# Mutating an antibody Fv against YhbY

The target is the bacterial ribosome assembly RNA-binding protein YhbY: MAMTALTGKQRRYLRGLGNELTPVVMIGRNGLSGTVLRTLADAFNNAELVKVKLQDGFDGVRYDVAEELAQNVSAQLVHVLGKTILLYRRHLEKPKIILP

The starting Fv, numbered sequentially along VH and VL: VH: QVQLVQSGAEVKKPGASVKVSCKGSGYTFTDYDMHWVRQAPGQRLEWIGEIDPNLDITYYNQKFKGRVTLTVDISASTAYMELSSLRSEDTAVYYCARDDDDESLNYYLDVWGQGTLVTVSS VL: DVVMTQSPLSLPVTPGEPASISCRSSQSLLLRSGKIMLNWYLQKPGQSPQLLIYGASNRFSGVPDRFSGSGSGTDFTLKISRVEAEDVGVYYCMQDYSEPDTFGQGTKVEIK

Computed backbone of the complex, before any changes:
Amino acid sequence: MAMTALTGKQRRYLRGLGNELTPVVMIGRNGLSGTVLRTLADAFNNAELVKVKLQDGFDGVRYDVAEELAQNVSAQLVHVLGKTILLYRRHLEKPKIILP
Amino acid sequence: QVQLVQSGAEVKKPGASVKVSCKGSGYTFTDYDMHWVRQAPGQRLEWIGEIDPNLDITYYNQKFKGRVTLTVDISASTAYMELSSLRSEDTAVYYCARDDDDESLNYYLDVWGQGTLVTVSS
Amino acid sequence: DVVMTQSPLSLPVTPGEPASISCRSSQSLLLRSGKIMLNWYLQKPGQSPQLLIYGASNRFSGVPDRFSGSGSGTDFTLKISRVEAEDVGVYYCMQDYSEPDTFGQGTKVEIK
Repeated sequence: MAMTALTGKQRRYLRGLGNELTPVVMIGRNGLSGTVLRTLADAFNNAELVKVKLQDGFDGVRYDVAEELAQNVSAQLVHVLGKTILLYRRHLEKPKIILP
Repeated sequence: QVQLVQSGAEVKKPGASVKVSCKGSGYTFTDYDMHWVRQAPGQRLEWIGEIDPNLDITYYNQKFKGRVTLTVDISASTAYMELSSLRSEDTAVYYCARDDDDESLNYYLDVWGQGTLVTVSS
Repeated sequence: DVVMTQSPLSLPVTPGEPASISCRSSQSLLLRSGKIMLNWYLQKPGQSPQLLIYGASNRFSGVPDRFSGSGSGTDFTLKISRVEAEDVGVYYCMQDYSEPDTFGQGTKVEIK
């Protein structure tokens, strides 16, 4: 993983690309689980930008869980808004997103 | 120059609604969240809510109990705040403010509109 | 809701002297990453608020270096090393650790 921190410009670019994405992972009252993390990791097999939704009943700190998600799947946090978290992970062999 | 320009002052009767506009210029409107904050005379600043202009996803302070609606018109680079069932205690200056961040994901409100006075009187 | 409590609420100062404003949160604003979700704003007379300090201690671009912020957990301080006439106004701390975002009562700084 080439972990150069995303610049603000890069995060805004990725946020624009993510605007039409549907959340593929939901996190509820039970918080992070092995199933959630596996689903998120699998989503990154076919996408470099993935959206996560915090469901009603989630009672943690959204910023903490967002950073924990990013760390657990070796992704970079792009944005947190309300109950939505956007994560980026460059595909090492077949990158599709060209960062500015 | 990044700028947020709000609509003019409003005078309303109790029970009415008000819709305040906030036009952004000098930046890509859809790259930033928009917050709304109000300040009643002599009182502290009070957060109303925020909106992601691309997803039309909103998050509201529950104090307003469904009386507030935040919307955007992307083609006009304009955010709107509508507050219904107005009461005298809703008399305040209403601000829009842009949410931005640094490279470490520290978030802050870096640009504020000039404020819109809403007066609710009988 | 996270309650933010400022002291003093009124702070008359003589130009050239230091000023110190305290802000206390009802719960820790520290993320596991080490980031602190505490910002300081200044509202000059007749103006909208402007950002001074973010992340408890980071000075926003263009803010003079006489302004500094510090603190951890629940106790935070904004310092002005030498107050100037243009520094008058109401200073607010704000947390965005948990929703709703909340502000302190404000500290009115004025020239005596």

All structures and binding effects here are computed, and only experiments could confirm them.

## The VL loops, CDR-H2 and CDR-H3

The first mutant has tyrosine in place of VL Lys35, which forms a salt bridge with the target's Glu67, and leucine in place of VL Tyr97, which rests on Val61 (residues without a VH or VL label are the target's). The pair is predicted to impair binding, so the starting design remains the baseline. Leucine still reaches Val61, but tyrosine finds no stable partner, and VL Ser33 loses its hydrogen bond to Glu67. Leaving that carboxylate unpaired is a likely cost.

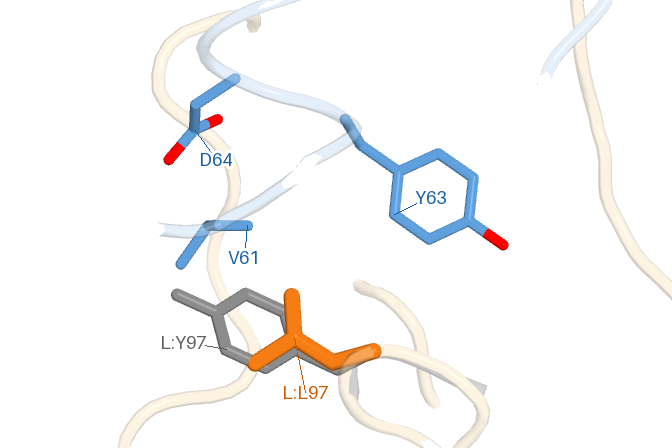
Leucine in place of VL Tyr97 near Val61, Tyr63 and Asp64, with the old side chain gray, the new one orange and target residues blue. These views use one predicted model apiece and draw its polar contacts as dashes; a bond that most other predictions lack is treated as absent in the text.

Next, phenylalanine goes in place of VH Glu50, which pairs with Arg62 and touches Leu81, and tryptophan in place of VH Leu105, which lies against Arg11 and Leu77. This is predicted to impair binding severely. The complex cannot be modelled reliably, so crowding by the larger rings is only a guess.

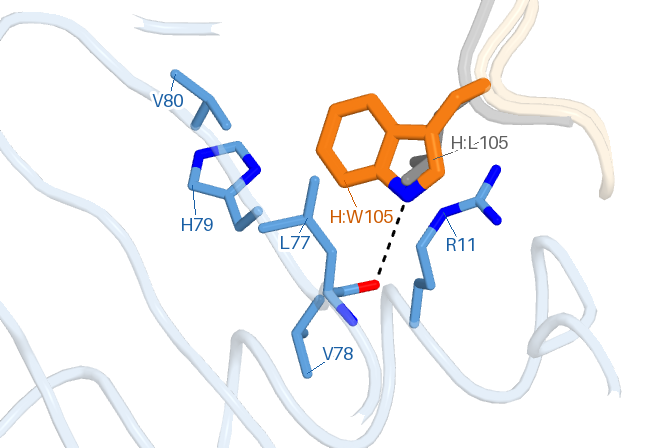
Tryptophan in place of VH Leu105, near Arg11, Leu77 and His79.

VL Arg32 contacts Asp64, including through a backbone hydrogen bond, and forms a salt bridge with Glu68. Proline in its place, with leucine again in place of VL Tyr97 on Val61, is predicted to impair binding greatly. No dependable pose emerges. Proline lacks a backbone NH and restricts loop shape, which may disturb the grip on Asp64.

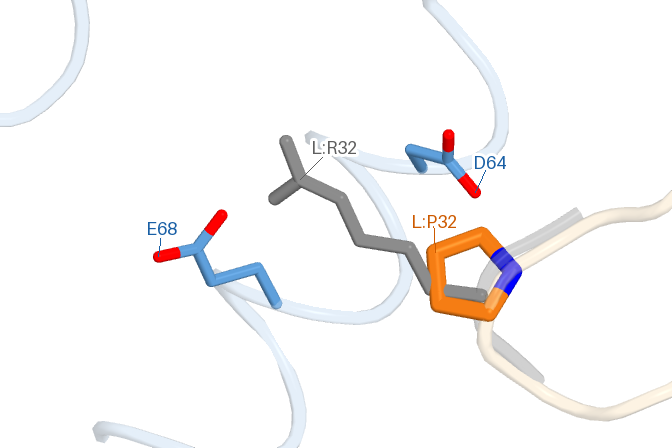
Proline in place of VL Arg32, overlaid on the baseline pose beside Asp64 and Glu68.

Another mutant has phenylalanine in place of VH Asp52, which pairs with Arg15 and touches Leu81, and tryptophan in place of VH Glu103, which meets Thr7 and makes a backbone hydrogen bond with Arg11. Predicted binding is sharply impaired. The rings may be too bulky, but the structure is too uncertain to tell.

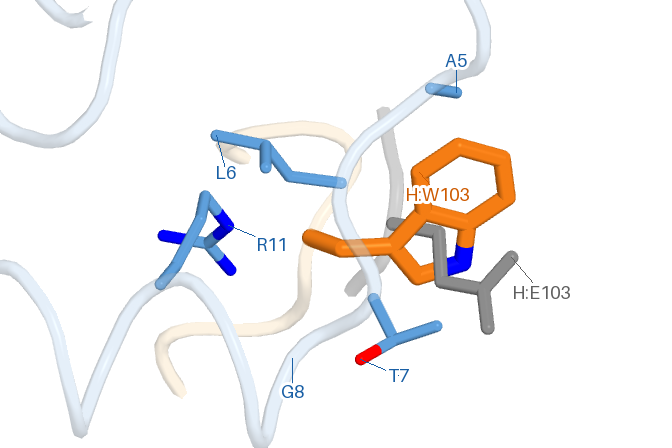
Tryptophan in place of VH Glu103, near Thr7, Gly8 and Arg11.

Tyrosine in place of VH Leu55, which touches Asn19, comes with threonine in place of VL Ser33 and leucine in place of VL Lys35, both polar partners of Glu67. Together they are predicted to impair binding. Tyrosine keeps the Asn19 contact, but threonine merely leans on Glu67 and leucine has no lasting contact. Again, Glu67 seems to need a polar partner.

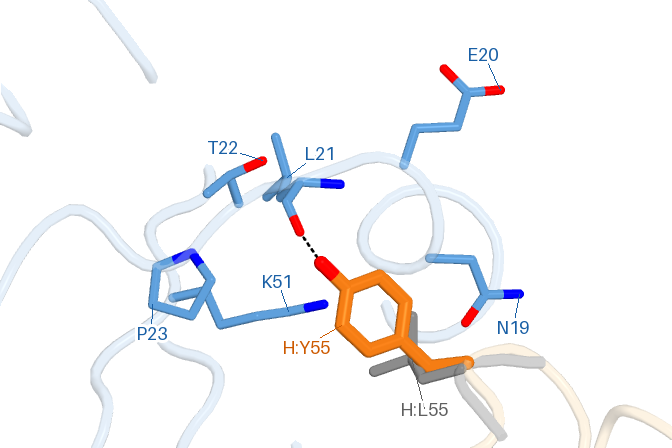
Tyrosine in place of VH Leu55, near Asn19, Glu20 and Lys51.

The next mutant puts valine in place of VH Tyr107 (on Tyr63), tryptophan in place of VL Leu31 (on Tyr63 and Asp64) and arginine in place of VL Lys35 (paired with Glu67). It is predicted to impair binding. There is no trustworthy pose, though arginine preserves the charge, making the altered packing around Tyr63 a reasonable suspect.

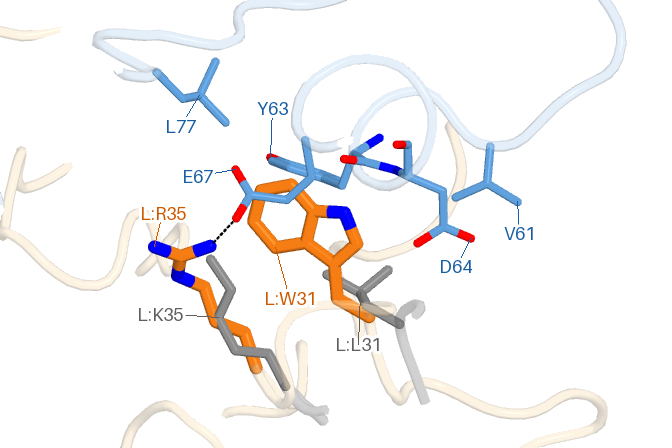
Tryptophan in place of VL Leu31 and arginine in place of VL Lys35, near Tyr63, Asp64 and Glu67.

## Around Arg11, Arg12 and Arg15

Valine goes in place of VH Asp52 (on Arg15 and Leu81), tyrosine in place of VH Asp102 (backbone hydrogen bond with Arg11) and glutamate in place of VL Tyr97 (on Val61). The combination is predicted to impair binding. Valine keeps only Leu81, tyrosine settles on Arg12, and glutamate just grazes Val61 and Tyr63. Salt bridges from VH Asp100 to Arg12 and VH Asp101 to Arg11 vanish, suggesting an unfavorable shift of CDR-H3.

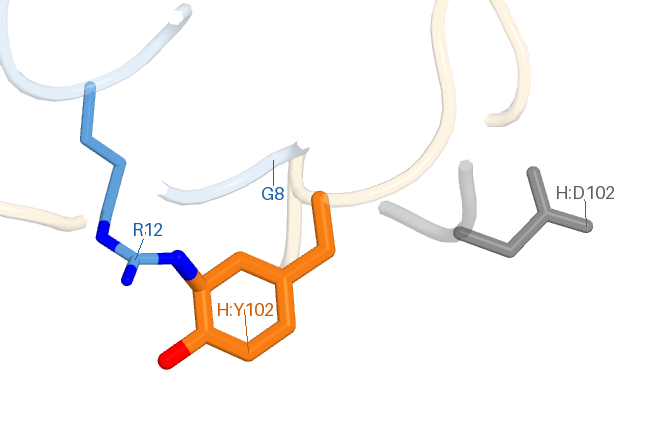
Tyrosine in place of VH Asp102 near Gly8 and Arg12, with the baseline overlaid on the new pose.

VH Asp31 lies against Arg12 and makes a backbone hydrogen bond with Arg15. Tryptophan in its place, with lysine in place of VL Arg32 (on Asp64 and Glu68), leaves predicted binding about the same, and the baseline stays. Both positions keep their contacts except the Glu68 salt bridge, and VH Asp52 loses its bridge to Arg15. Those two charge pairs may be dispensable.

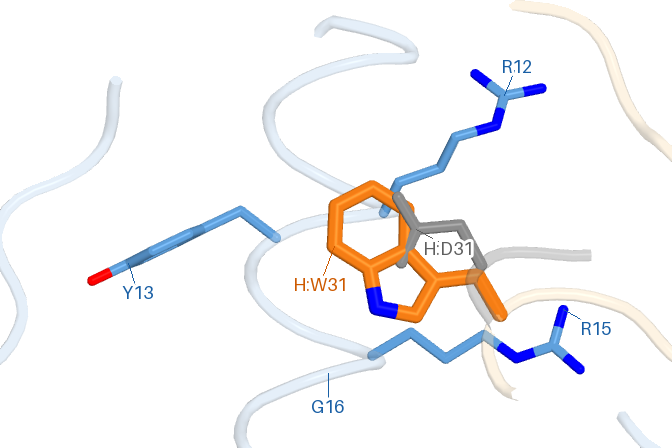
Tryptophan in place of VH Asp31, near Arg12, Tyr13 and Arg15.

The same sites now take glutamine in place of VH Asp31 and asparagine in place of VL Arg32, alongside glycine in place of VH Leu55, which touches Asn19. These mutations are predicted to improve binding, and all three enter the baseline. Glutamine keeps Arg12 and Arg15, asparagine keeps Asp64, and glycine makes no stable contact. VH Thr30 gains a backbone hydrogen bond with Asn19, and VH Asp101 a salt bridge with Arg15. These gains may outweigh losing the Glu68 bridge, the VH Asp52 bridge and the VL Ser33 bond to Glu67, but no single mutation can be credited.

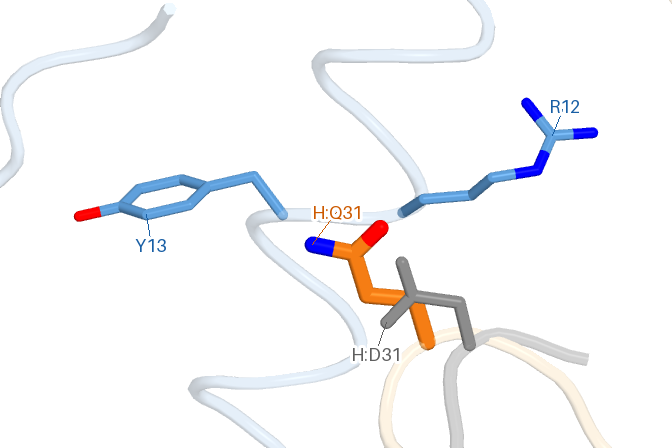
Glutamine in place of VH Asp31, beside Arg12 and Tyr13.

Methionine goes in place of VH Asp33, which hydrogen-bonds to His79 and touches Leu81, tryptophan in place of VH Asp101, which bridges Arg11 and Arg15, and lysine in place of VL Leu31 (on Tyr63 and Asp64). A large impairment of binding is predicted. Without a reliable structure, the cause cannot be traced to any one site.

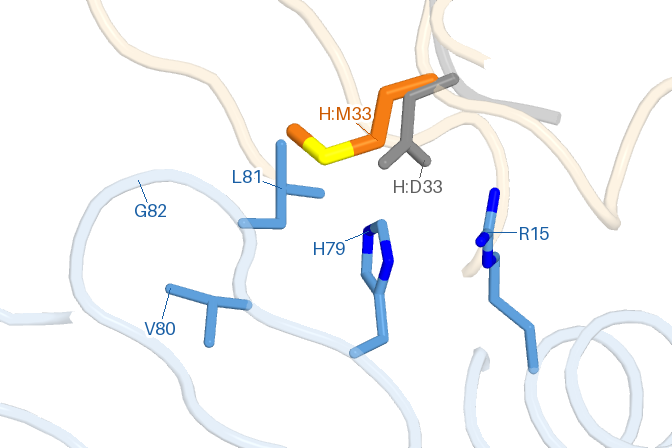
Methionine in place of VH Asp33, overlaid on the baseline pose near Arg15, His79 and Leu81.

Two acidic residues change next: tyrosine in place of VH Asp101, the partner of Arg11 and Arg15, and leucine in place of VL Glu99, the partner of Arg62. This mutant is predicted to improve binding and becomes the baseline. Tyrosine lies against Arg11 and His79, and leucine against Arg62 and Gly82. VH Glu50 also releases Arg62, but VL Asp96 now pairs with it, and VH Pro53 meets Arg15. Arginine offers an aliphatic stem and a flat face as well as charge, so packing plausibly compensates for the lost bridges.

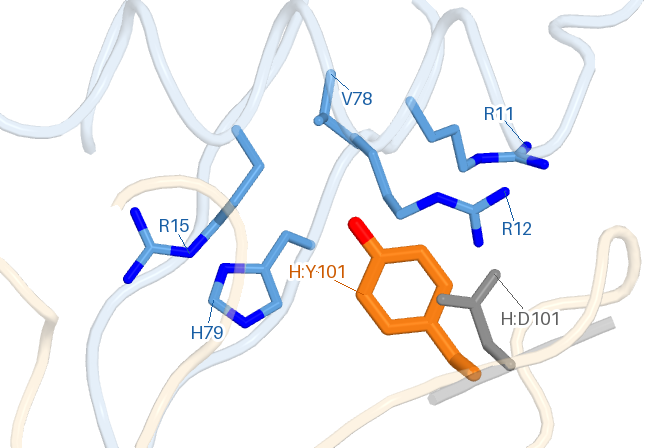
Tyrosine in place of VH Asp101, near Arg11, Arg15 and His79.

## CDR-H1, CDR-L1 and neighboring loops

Arginine in place of VH Gln31, which rests on Arg12, accompanies glycine in place of VL Asn32, which holds Asp64. They are predicted to impair binding strongly. Arginine touches Arg12 and Tyr13. Glycine keeps the backbone hydrogen bond, but neither it nor VL Leu31 nestles against Asp64 any longer. Looser packing there and added positive charge beside Arg12 could both contribute.

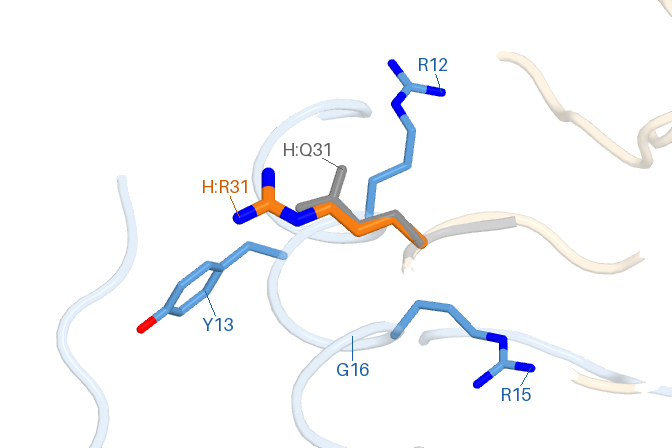
Arginine in place of VH Gln31, near Arg12, Tyr13 and Arg15.

Asparagine goes in place of both VH Ile57, which contacts Lys51, Leu81 and Thr84, and VL Leu31, which covers Tyr63 and Asp64. Predicted binding is heavily impaired. VH Asn57 scarcely reaches its neighbors, VL Asn31 turns to hydrogen-bond with Glu67, and CDR-L3 loses bonds to Arg62 and Tyr63. New polar contacts apparently cannot replace the hydrophobic packing.

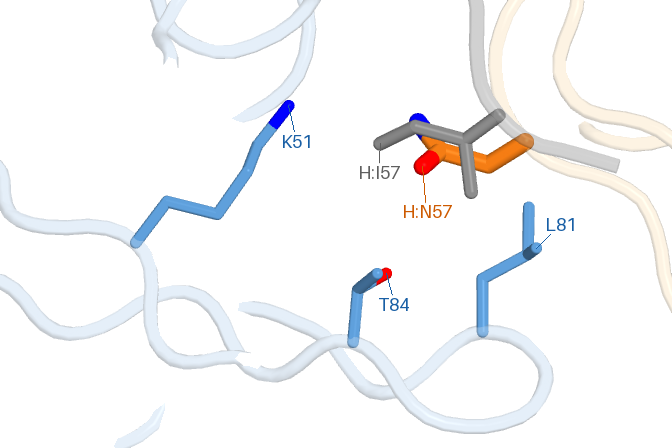
Asparagine in place of VH Ile57, near Lys51, Leu81 and Thr84.

With glycine in place of VH Gln31 (on Arg12) and serine in place of VH Leu105 (on Arg11 and Leu77), the next mutant is predicted to impair binding. Glycine makes a backbone hydrogen bond with Arg15 but leaves Arg12, and serine only brushes Arg11. VH Asp52 regains its Arg15 bridge, which seems too little to offset the lost packing.

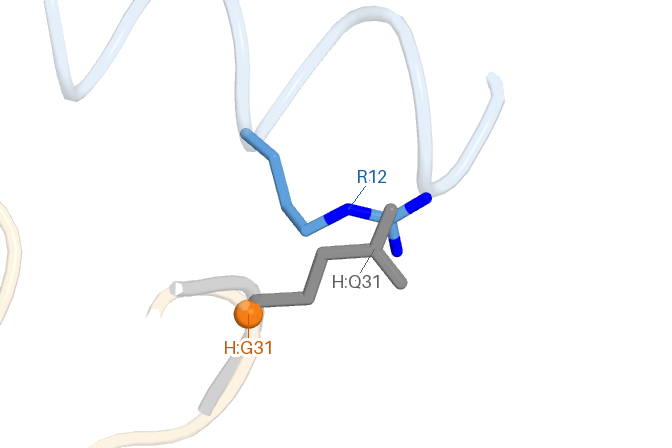
Glycine in place of VH Gln31 beside Arg12, with the baseline overlaid on the new pose.

Arginine returns in place of VH Gln31 (on Arg12), now with proline in place of VH Tyr32, which lies against and hydrogen-bonds to Arg12, and phenylalanine in place of VH Tyr101 (on Arg11 and His79). The set is predicted to impair binding severely. Arginine brings a like charge close to Arg12, proline abandons that residue, and phenylalanine retains only His79. Repulsion and lost contacts probably act together.

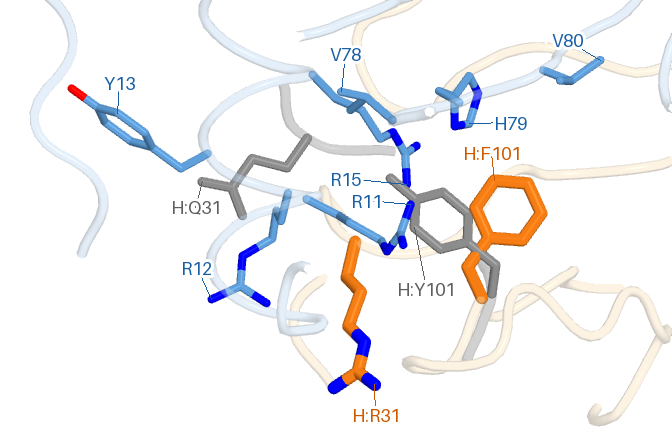
Phenylalanine in place of VH Tyr101 and arginine in place of VH Gln31, near Arg11, Arg12 and His79.

## The His79 strand and nearby helices

Serine goes in place of VH Asp52, which now touches only Leu81, and arginine in place of VL Met37, which rests on Tyr63. The pair is predicted to improve binding and joins the baseline. Serine makes little contact, while arginine stays on Tyr63. VH Tyr107 gains a hydrogen bond to His79 and VL Leu99 reaches Lys83, although VH Glu103 and VL Asp96 lose polar contacts. The benefit may be indirect; the contacts do not clearly explain it.

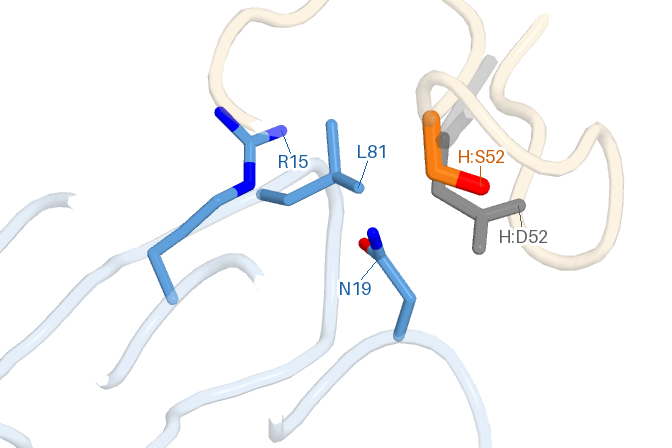
Serine in place of VH Asp52, near Arg15, Asn19 and Leu81.

In this baseline, VH Asp33 pairs with Arg15, hydrogen-bonds to His79 and touches Leu81. Asparagine takes its place, with valine in place of VH Tyr101 (on Arg11 and Arg12) and leucine in place of VH Glu103 (grazing Arg11). The mutations are predicted to impair binding. Asparagine keeps only Leu81, valine keeps only Arg11, and VH Tyr107 loses its His79 bond. Leucine gains contacts with Thr7 and Arg11, and VH Asp99 pairs with Arg15, but these apparently fail to repay the losses around His79.

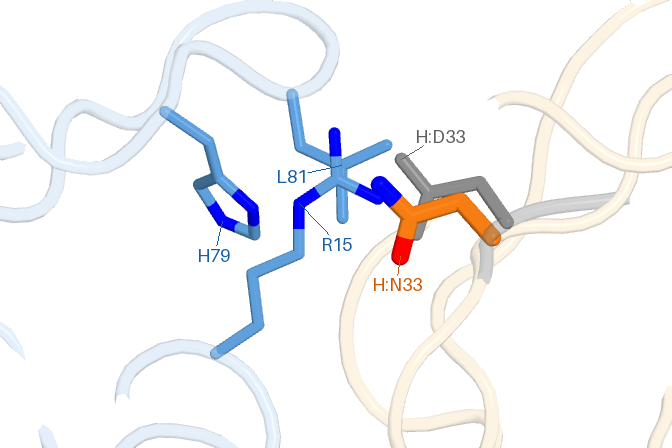
Asparagine in place of VH Asp33, near Arg15, His79 and Leu81.

Lysine in place of VH Asp100, the salt-bridge partner of Arg12, comes with alanine in place of VH Glu103 (grazing Arg11) and arginine in place of VL Asn32 (on Asp64). Binding is predicted to be impaired. Alanine engages Thr7 and Arg11, and arginine bridges Asp64 and Glu68. However, lysine hardly meets Arg12, VL Lys35 releases Glu67, and VH Tyr107 loses its His79 bond. Charge reversal beside Arg12 is one likely contributor.

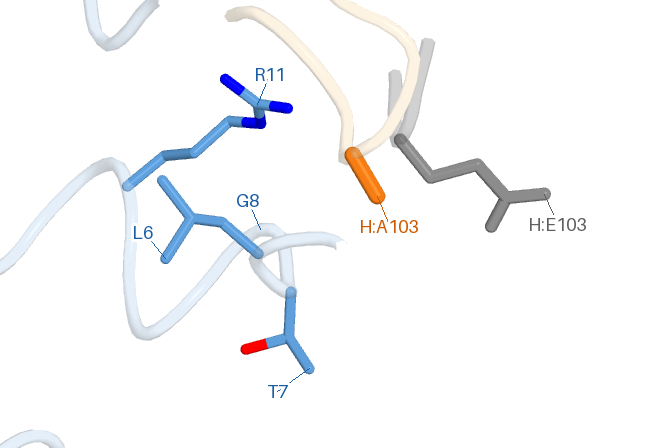
Alanine in place of VH Glu103, near Thr7, Gly8 and Arg11.

## The whole interface

The best design carries VH Gln31, Ser52, Gly55 and Tyr101 with VL Asn32, Arg37 and Leu99, which together are predicted to improve binding greatly over the start: VH: QVQLVQSGAEVKKPGASVKVSCKGSGYTFTQYDMHWVRQAPGQRLEWIGEISPNGDITYYNQKFKGRVTLTVDISASTAYMELSSLRSEDTAVYYCARDDYDESLNYYLDVWGQGTLVTVSS VL: DVVMTQSPLSLPVTPGEPASISCRSSQSLLLNSGKIRLNWYLQKPGQSPQLLIYGASNRFSGVPDRFSGSGSGTDFTLKISRVEAEDVGVYYCMQDYSLPDTFGQGTKVEIK

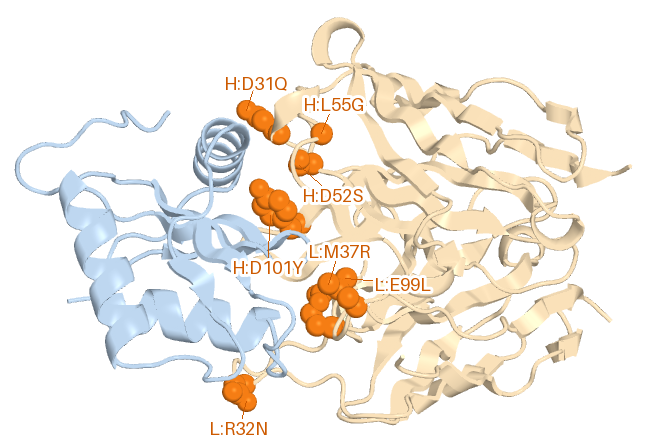
The final complex, with YhbY pale blue, the Fv pale orange and side chains that differ from the start as orange spheres.

Because every mutant combines mutations, preferences at single positions are inferences. On the basic helix and the nearby strand, the predictions favor a mix of acids and aromatics: VH Asp33 for Arg15 and His79, VH Asp100 and VH Tyr32 for Arg12, VH Tyr101 against Arg11, and VH Tyr107 between His79 and Tyr63. They favor aliphatic side chains at VH Ile57, VH Leu105, VL Leu31 and VL Leu99, a residue at VL 32 that both packs and bonds with Asp64, and a positive charge at VL 35 for Glu67. Small residues are accommodated at VH 52 and VH 55.

The predictions disfavor positive charge beside Arg12, proline at VH 32, proline or glycine at VL 32, and polar or very bulky replacements for VH Leu105 and VL Leu31. Some salt bridges can be traded for close packing, but those to Arg12 and Glu67 appear worth keeping.